A minibinder and its variants against a DUF4258 domain protein

The target is a DUF4258 domain-containing protein from Thermoproteota: MVVLSPLYSLHVSKHARERMEERRVSLDEVIEALEDPVQIVYDEENDVYLALGSNEIAVVYAARGRVVEIVTVLRRQEYEALVGRLQGRRYKVVY

The starting design is a minibinder of 63 residues: NELYLEDFVAQMRALIRRREASGGRRRERYRGARSRLHRRFMRQFFRPFRRELGLPPRRGAPQ

Predicted starting complex, target first:
């Protein structure tokens, strides 16, 4: 899914849409998570950010050029398991 | 705007490096600045998309 504005593109990958359908996560909830994160981690290997929202949805996104791409979504528990295993080795905490 | 997004990315990377250089001692002092940067950018980025998609205003709407 591609959504355009005068300045930017929002891409939602096929994988992210599949995860959103499976988990019943709406685009509004994805946007809310990105606008109100409680933690953000940067993955240097893949050049993506993982933002955990106060709504307990984690969003993996890439920011390149004029495009923000939603790569996938995770529930809080999935996010915590992933970050806890790899933090300090691969993921850099932003805050 | 390409430069605006690139500025966001550059500033995010600078905050990561600053945290690493401080050995993690900036937790309370700098956490607000980092969260404000990300929150500010994303609220500006999604503002036109919220209107286009008919989504409600976000909680704690910006001043």
């Amino acid at each position: 899914m591609v959504v355009l504005s005068p300045l930017y593109s929002l891409h939602v990958s096929k994988h992210a849409r599949e995860r959103m359908e499976e988990r019943r996560v709406s685009l509004d909830e994805v946007i809310e998570a990105l606008e109100d994160p409680v933690q953000i981690v940067y993955d240097e290997e893949n050049d993506v950010y993982l933002a955990l929202g106060s709504n307990e949805i984690a969003v993996v996104y890439a920011a390149r050029g004029r495009v923000v791409e939603i790569v996938t979504v995770l529930r809080r528990q999935e996010y915590e398991a992933l970050v806890g295993r790899l933090q300090g080795r691969r993921y850099k905490v932003v805050y | 705007n390409e430069l605006y997004l690139e500025d966001f990315v550059a500033q995010m990377r600078a905050l990561i490096r600053r945290r690493e250089a401080s050995g993690g001692r900036r937790r309370e002092r700098y956490r607000g600045a980092r969260s404000r940067l990300h929150r500010r950018f994303m609220r500006q980025f999604f503002r036109p998309f919220r209107r286009e998609l008919g989504l409600p205003p976000r909680r704690g709407a910006p001043q």

The binder lays two helices across the target. The first meets a largely hydrophobic surface that includes target Ile40, Tyr42, Tyr49, Ala63 and Val94. The second runs from target Tyr95, past Pro37 and Tyr61, to Tyr8 and Leu10. Alongside it lies a target helix offering both nonpolar residues, Ile31 and Leu34, and acidic ones, Asp28 and Glu35.

All structures and binding effects here are model predictions, and experiments might show otherwise. Each design is compared with its parent, the best design up to that point.

Consider S35H, which is predicted to help binding. In the second helix, binder Ser35 touches only target Tyr95. Histidine keeps that contact and also reaches the target strand formed by Val38, Gln39 and Ile40, so it probably fills space that serine leaves empty. Next door, binder Arg34 moves its hydrogen bond from the backbone of target Val94 to that of Tyr95. This design becomes the parent.

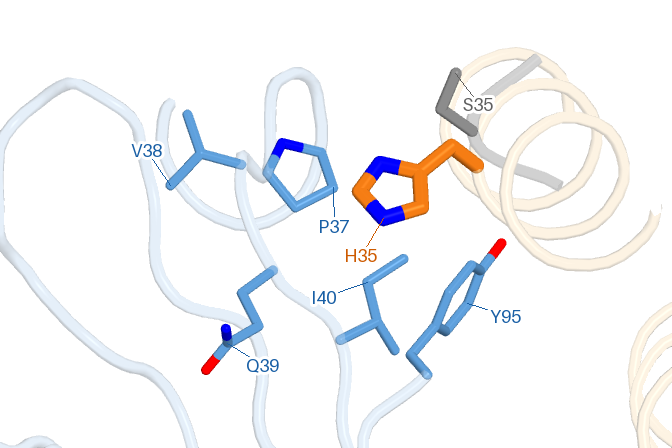
S35H beside target Val38, Gln39, Ile40 and Tyr95, with the old side chain in gray, the new one in orange and target residues in blue. The close-ups each come from a single predicted structure, whose polar contacts are dashed; the discussion ignores those that don't recur across predictions.

With Y4S applied, binding is expected to improve. Binder Tyr4, in the opening loop, only grazes target Leu7, and serine makes no lasting contact at all. An aromatic ring with so little to rest on may be easy to spare, but the contacts at this position do not explain a gain. The edit is kept.

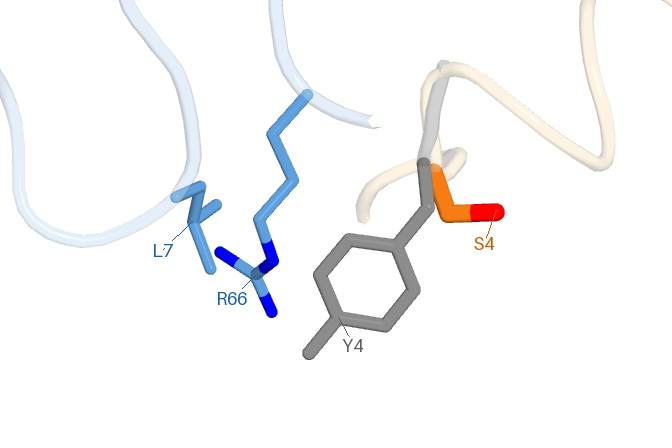
Y4S near target Leu7 and Arg66.

The binder carrying E6F underperforms its parent in predicted binding. Binder Glu6, in the first helix, brushes target Gly65, whereas phenylalanine finds no steady partner. Binder Met12 also loses contact with target Tyr49. A plausible reading is that a well-solvated charge has been traded for a hydrophobic ring that the target does not bury. The parent stands.

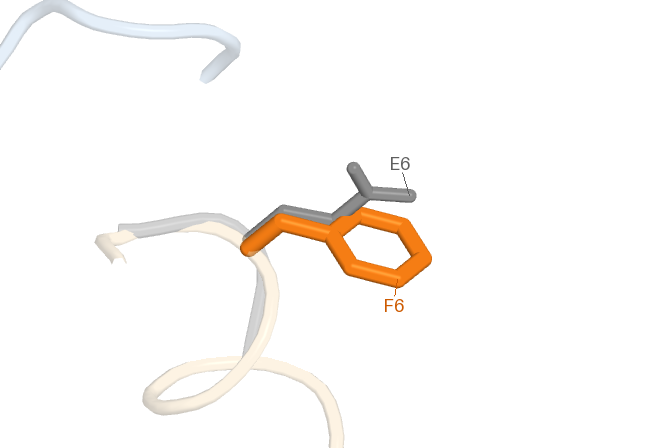
E6F, with no target residue near enough to be drawn.

When F8I and V9A are tried together, modelled binding drops sharply. In the parent, binder Phe8 lightly touches target Tyr61, and binder Val9 rests against target Ala63. The variant cannot be placed reliably on the target, so its contacts are unknown. Shrinking two adjacent hydrophobic residues may undermine the packing of the first helix, although neither edit can be blamed alone. Both are dropped.

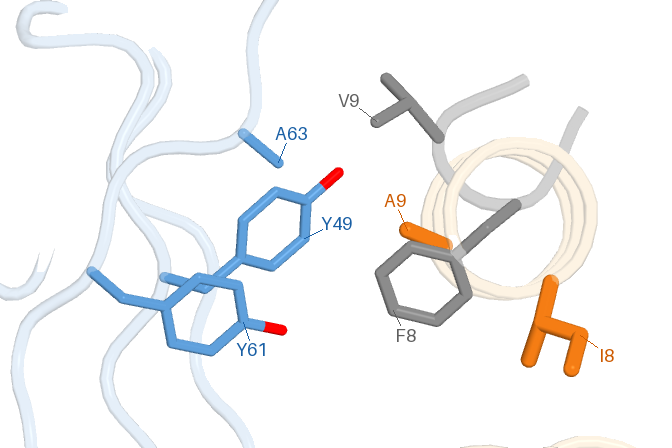
F8I and V9A laid onto the parent's pose, near target Tyr49, Tyr61 and Ala63.

The variant with R13V and Q44F looks, by prediction, like a far worse binder than the parent. Binder Arg13 forms a salt bridge with target Asp47 and a hydrogen bond with target Tyr42, while binder Gln44 just reaches target Tyr8. No dependable bound arrangement emerges for the variant. A valine side chain can make neither of the arginine's polar interactions, which is a likely cost, but the new phenylalanine may contribute too. Neither edit is retained.

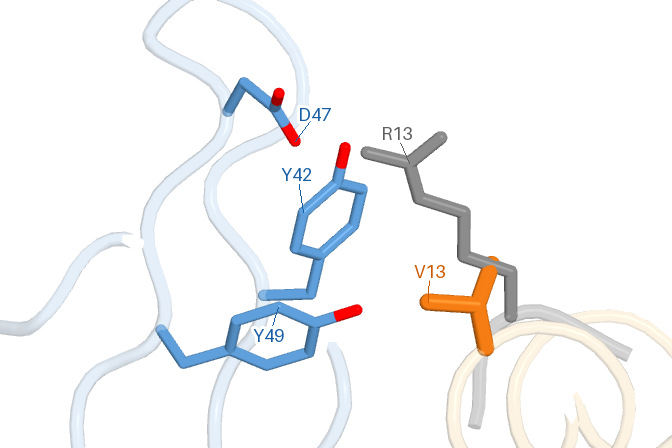
R13V laid onto the parent's pose, near target Tyr42, Asp47 and Tyr49.

Consider G32Q with F49V, a pair predicted to help binding. Binder position 32 has no stable target contact as either glycine or glutamine. Binder Phe49 lies across target Val3, Leu4, Ser5, Tyr8, Ser9 and Leu10, and valine retains only a light touch on Leu10. The contacts therefore do not explain the improvement. Glutamine favors a helix more than glycine does and may steady the second helix, but the edits are not tested separately. Both pass into the new parent.

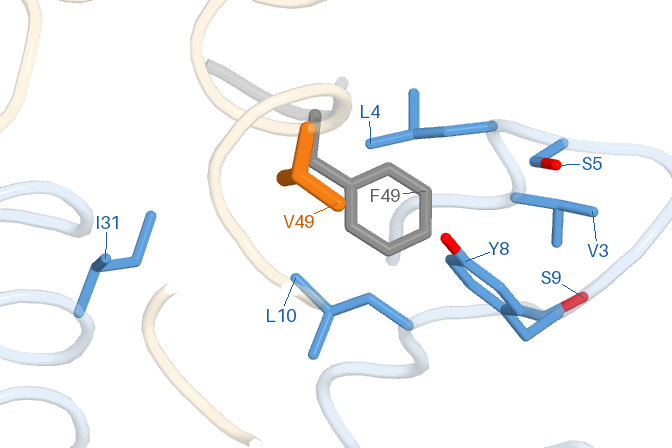
F49V beside target Val3, Leu4, Ser5, Tyr8, Ser9 and Leu10.

With H35I applied, binding is expected to stay about the same. Binder His35 sits against target Val38, Gln39 and Ile40, whereas isoleucine only skims Pro37, Val38 and Ile40. Elsewhere, binder Met12 gains contact with target Ile40 and binder Arg19 with target Tyr95, while binder Val9 leaves target Ala63. These shifts may offset one another, and greater hydrophobicity alone seems to bring no advantage at position 35. The parent keeps histidine.

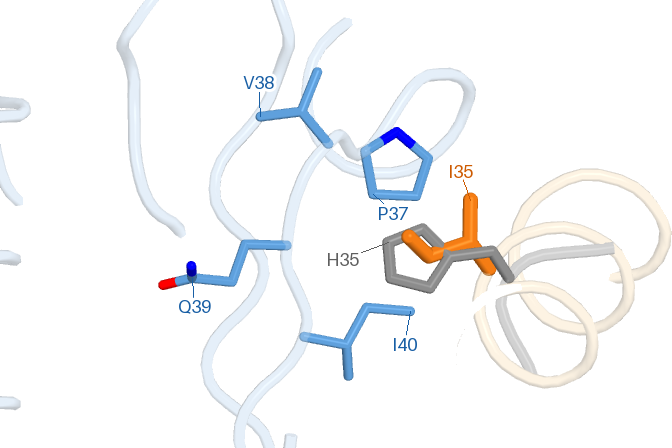
H35I beside target Pro37, Val38, Gln39 and Ile40.

The binder carrying R34V and R43K roughly matches its parent in predicted binding. At binder position 34, valine gives up the hydrogen bond to the backbone of target Tyr95 and leans on target Val94. At position 43, lysine still lies against target Glu35 but loses the hydrogen bond to its backbone. Binder Arg19 and Arg31 pick up bonds to the backbone of target Val93 and Tyr95, respectively, which may compensate. The edits are not carried forward.

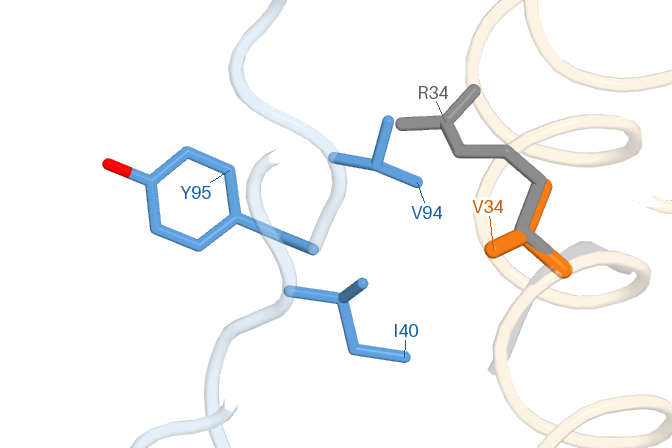
R34V near target Ile40, Val94 and Tyr95.

When E20D and H38F are tried together, modelled binding falls steeply. In the parent, binder Glu20 touches target Val94. Binder His38 nestles among target Leu34, Pro37, Ile40 and Tyr61, hydrogen bonding to Tyr61 and to the backbone of Leu34. The variant has no trustworthy position on the target. Phenylalanine is larger and lacks histidine's ring nitrogens, so it may crowd polar groups it cannot satisfy, though the shorter acid at position 20 could also matter. The parent is unchanged.

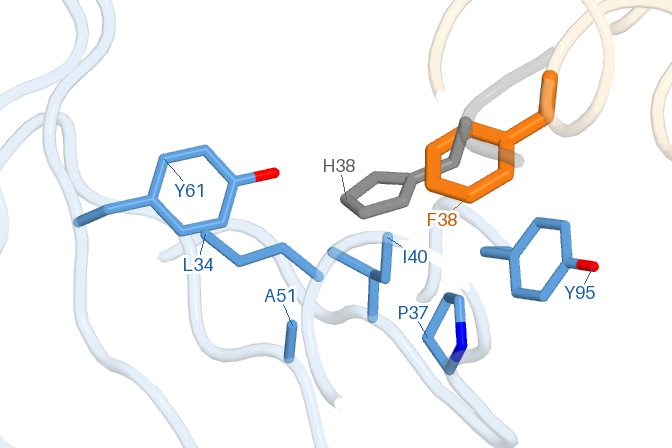
H38F laid onto the parent's pose, among target Leu34, Pro37, Ile40 and Tyr61.

The variant with R19I and H35L looks, by prediction, like a better binder than the parent. Binder Arg19 hovers at the edge of target Val94 and Tyr95, and isoleucine settles against Val94, a natural pairing of aliphatic groups. Binder Leu35 keeps the histidine's contacts with target Val38, Gln39 and Ile40 and adds Pro37. Leucine branches farther from the backbone than isoleucine, which may suit this patch better. Binder Arg34 now rests on target Ile40 and bonds to its backbone, and binder Arg31 bonds to the backbone of target Tyr95. Credit belongs to the pair, and both edits are kept.

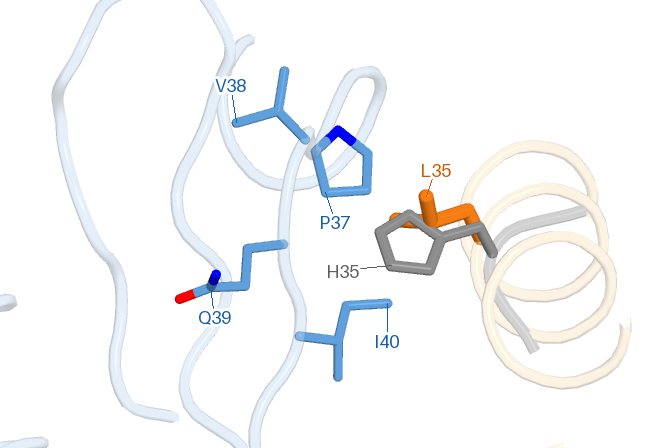
H35L beside target Pro37, Val38, Gln39 and Ile40.

Consider R34A with F45L, a pair predicted to hurt binding. Alanine at binder position 34 forfeits the hydrogen bonds to the backbone of target Ile40 and Tyr95 and scarcely reaches Ile40 and Val94. Leucine at binder position 45 still meets target Tyr8 and Val68, but no longer Leu10. Both edits thin the interface along the second helix, and either could account for the decline. The parent stands.

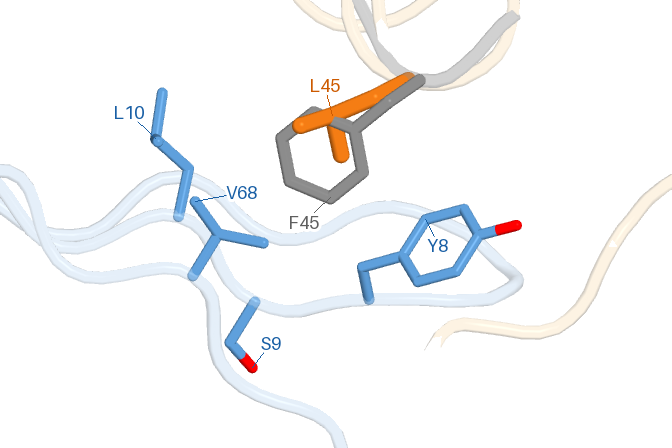
F45L near target Tyr8, Ser9, Leu10 and Val68.

With R39Y applied, binding is expected to be greatly reduced. Binder Arg39 forms a salt bridge with target Asp36, in the loop after the acidic helix. Tyrosine instead lies against target Pro37, Ile40 and Tyr95 and hydrogen bonds to Tyr95, while binder Arg34 stops resting on target Ile40. The new packing apparently cannot replace the charge pair. The edit is dropped.

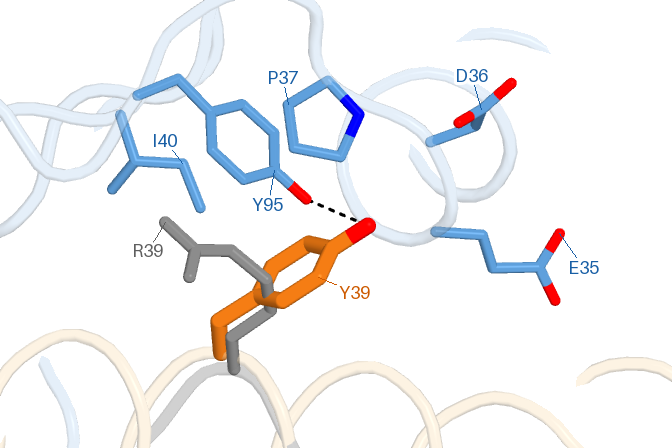
R39Y with the parent laid onto the variant's pose, near target Asp36, Pro37, Ile40 and Tyr95.

The binder carrying H38V and R39N falls far short of its parent in predicted binding. The binder shifts on the target. Its Val38 meets target Val94 and Tyr95 instead of the histidine's pocket, and its Asn39 grazes Tyr95 with no bridge to target Asp36. In the first helix, binder Val9, Met12 and Ile16 lose target Ala63, Tyr49 and Val94, respectively. The missing salt bridge may be enough to explain the decline, but the valine's share cannot be separated. Neither edit is kept.

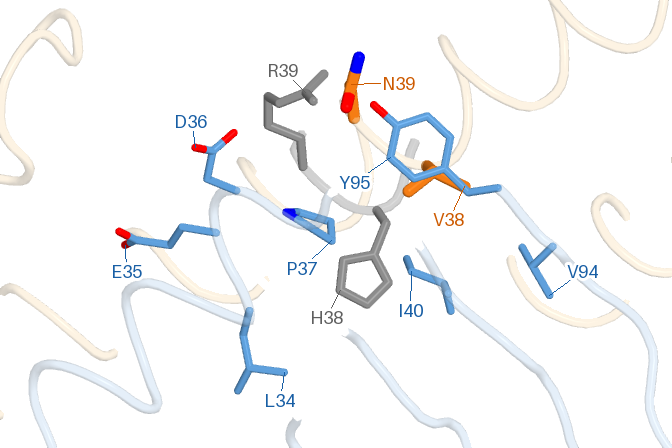
H38V and R39N near target Leu34, Asp36, Pro37, Val94 and Tyr95.

When H38A is tried, modelled binding holds about steady. Alanine loses the hydrogen bonds to target Tyr61 and the Leu34 backbone, and only lightly touches target Leu34, Pro37 and Ile40. Binder Arg34 gains a bond to the backbone of target Val94. Despite its close fit, the histidine appears dispensable. The losses in the designs containing H38F and H38V thus more likely reflect ill-fitting replacements or the accompanying edits than the missing hydrogen bonds. The parent retains His38.

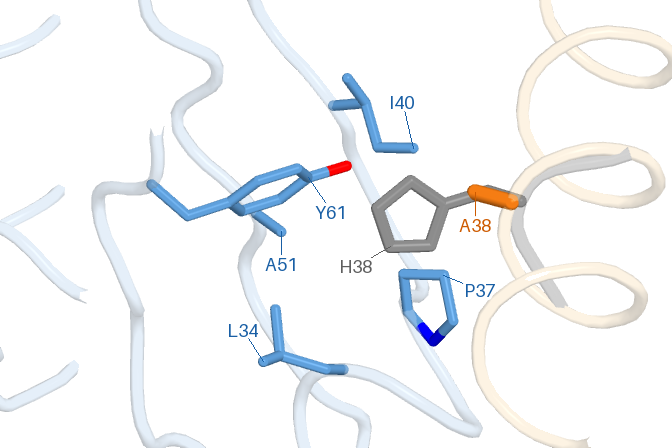
H38A among target Leu34, Pro37, Ile40, Ala51 and Tyr61.

The R39L variant looks, by prediction, like a much worse binder than the parent. Leucine touches target Pro37 but cannot pair with target Asp36. Binder Arg43 takes over that salt bridge, while binder Leu5, Arg34 and His38 lose packing against target Val68, Ile40 and Leu34, respectively. Together with the tyrosine and asparagine designs, this suggests that the charge is needed at position 39 itself, and that supplying it from one helical turn away is not equivalent. Arginine stays.

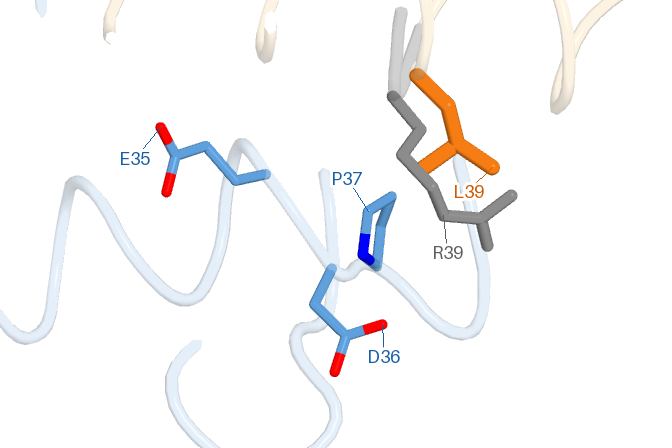
R39L beside target Glu35, Asp36 and Pro37.

Consider L5F with I16M, a pair predicted to leave binding about unchanged. At binder position 5, phenylalanine keeps the leucine's contacts with target Arg66, Val67 and Val68 and adds Ala63, which binder Val9 loses. At position 16, methionine keeps target Tyr42 and Val94 and adds Tyr49. This surface seems to accept other hydrophobic shapes without rewarding their extra reach. The parent stands.

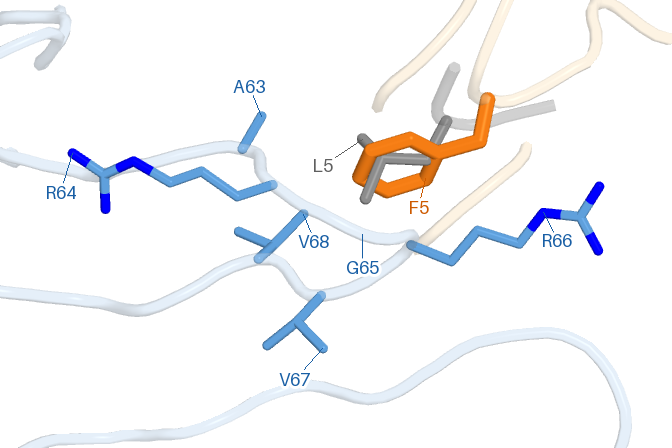
L5F near target Ala63, Arg66, Val67 and Val68.

The best design of the series is the one formed by adding R19I and H35L. It differs from the start by Y4S, R19I, G32Q, S35L and F49V, is predicted to bind far better, and has a confidently modelled interface. Its sequence is: NELSLEDFVAQMRALIRRIEASGGRRRERYRQARLRLHRRFMRQFFRPVRRELGLPPRRGAPQ

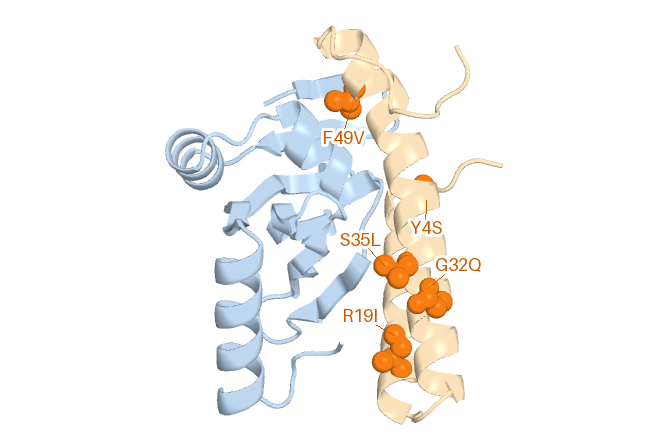
The whole final complex, with the target in pale blue, the binder in pale orange and the side chains that differ from the start as orange spheres.

For this target, the predictions favor two helices that combine hydrophobic packing with well-placed positive charge. The clearest preference is for arginine at binder position 39, opposite target Asp36. Binder Arg50 and Arg59 extend the charge pairing to target Asp28, Glu35 and Glu32, though neither is varied. Binder position 35 favors a side chain that reaches the target strand from Val38 to Ile40: histidine improves on serine, and leucine, together with isoleucine at 19, does better still. Binder Leu5, Val9, Met12, Ile16, Met42, Phe45 and Phe46 supply most of the remaining nonpolar contact. Evidence from paired edits supports keeping binder Phe8 with Val9, Arg13 with Gln44, and Arg34 with Phe45.

The predictions disfavor uncharged replacements at binder position 39, a phenylalanine with nothing to cover at 6, and phenylalanine at 38 combined with aspartate at 20. They tolerate alanine at 38 and, alongside glutamine at 32, valine at 49, so a side chain that touches much of this target is not necessarily one the binder needs.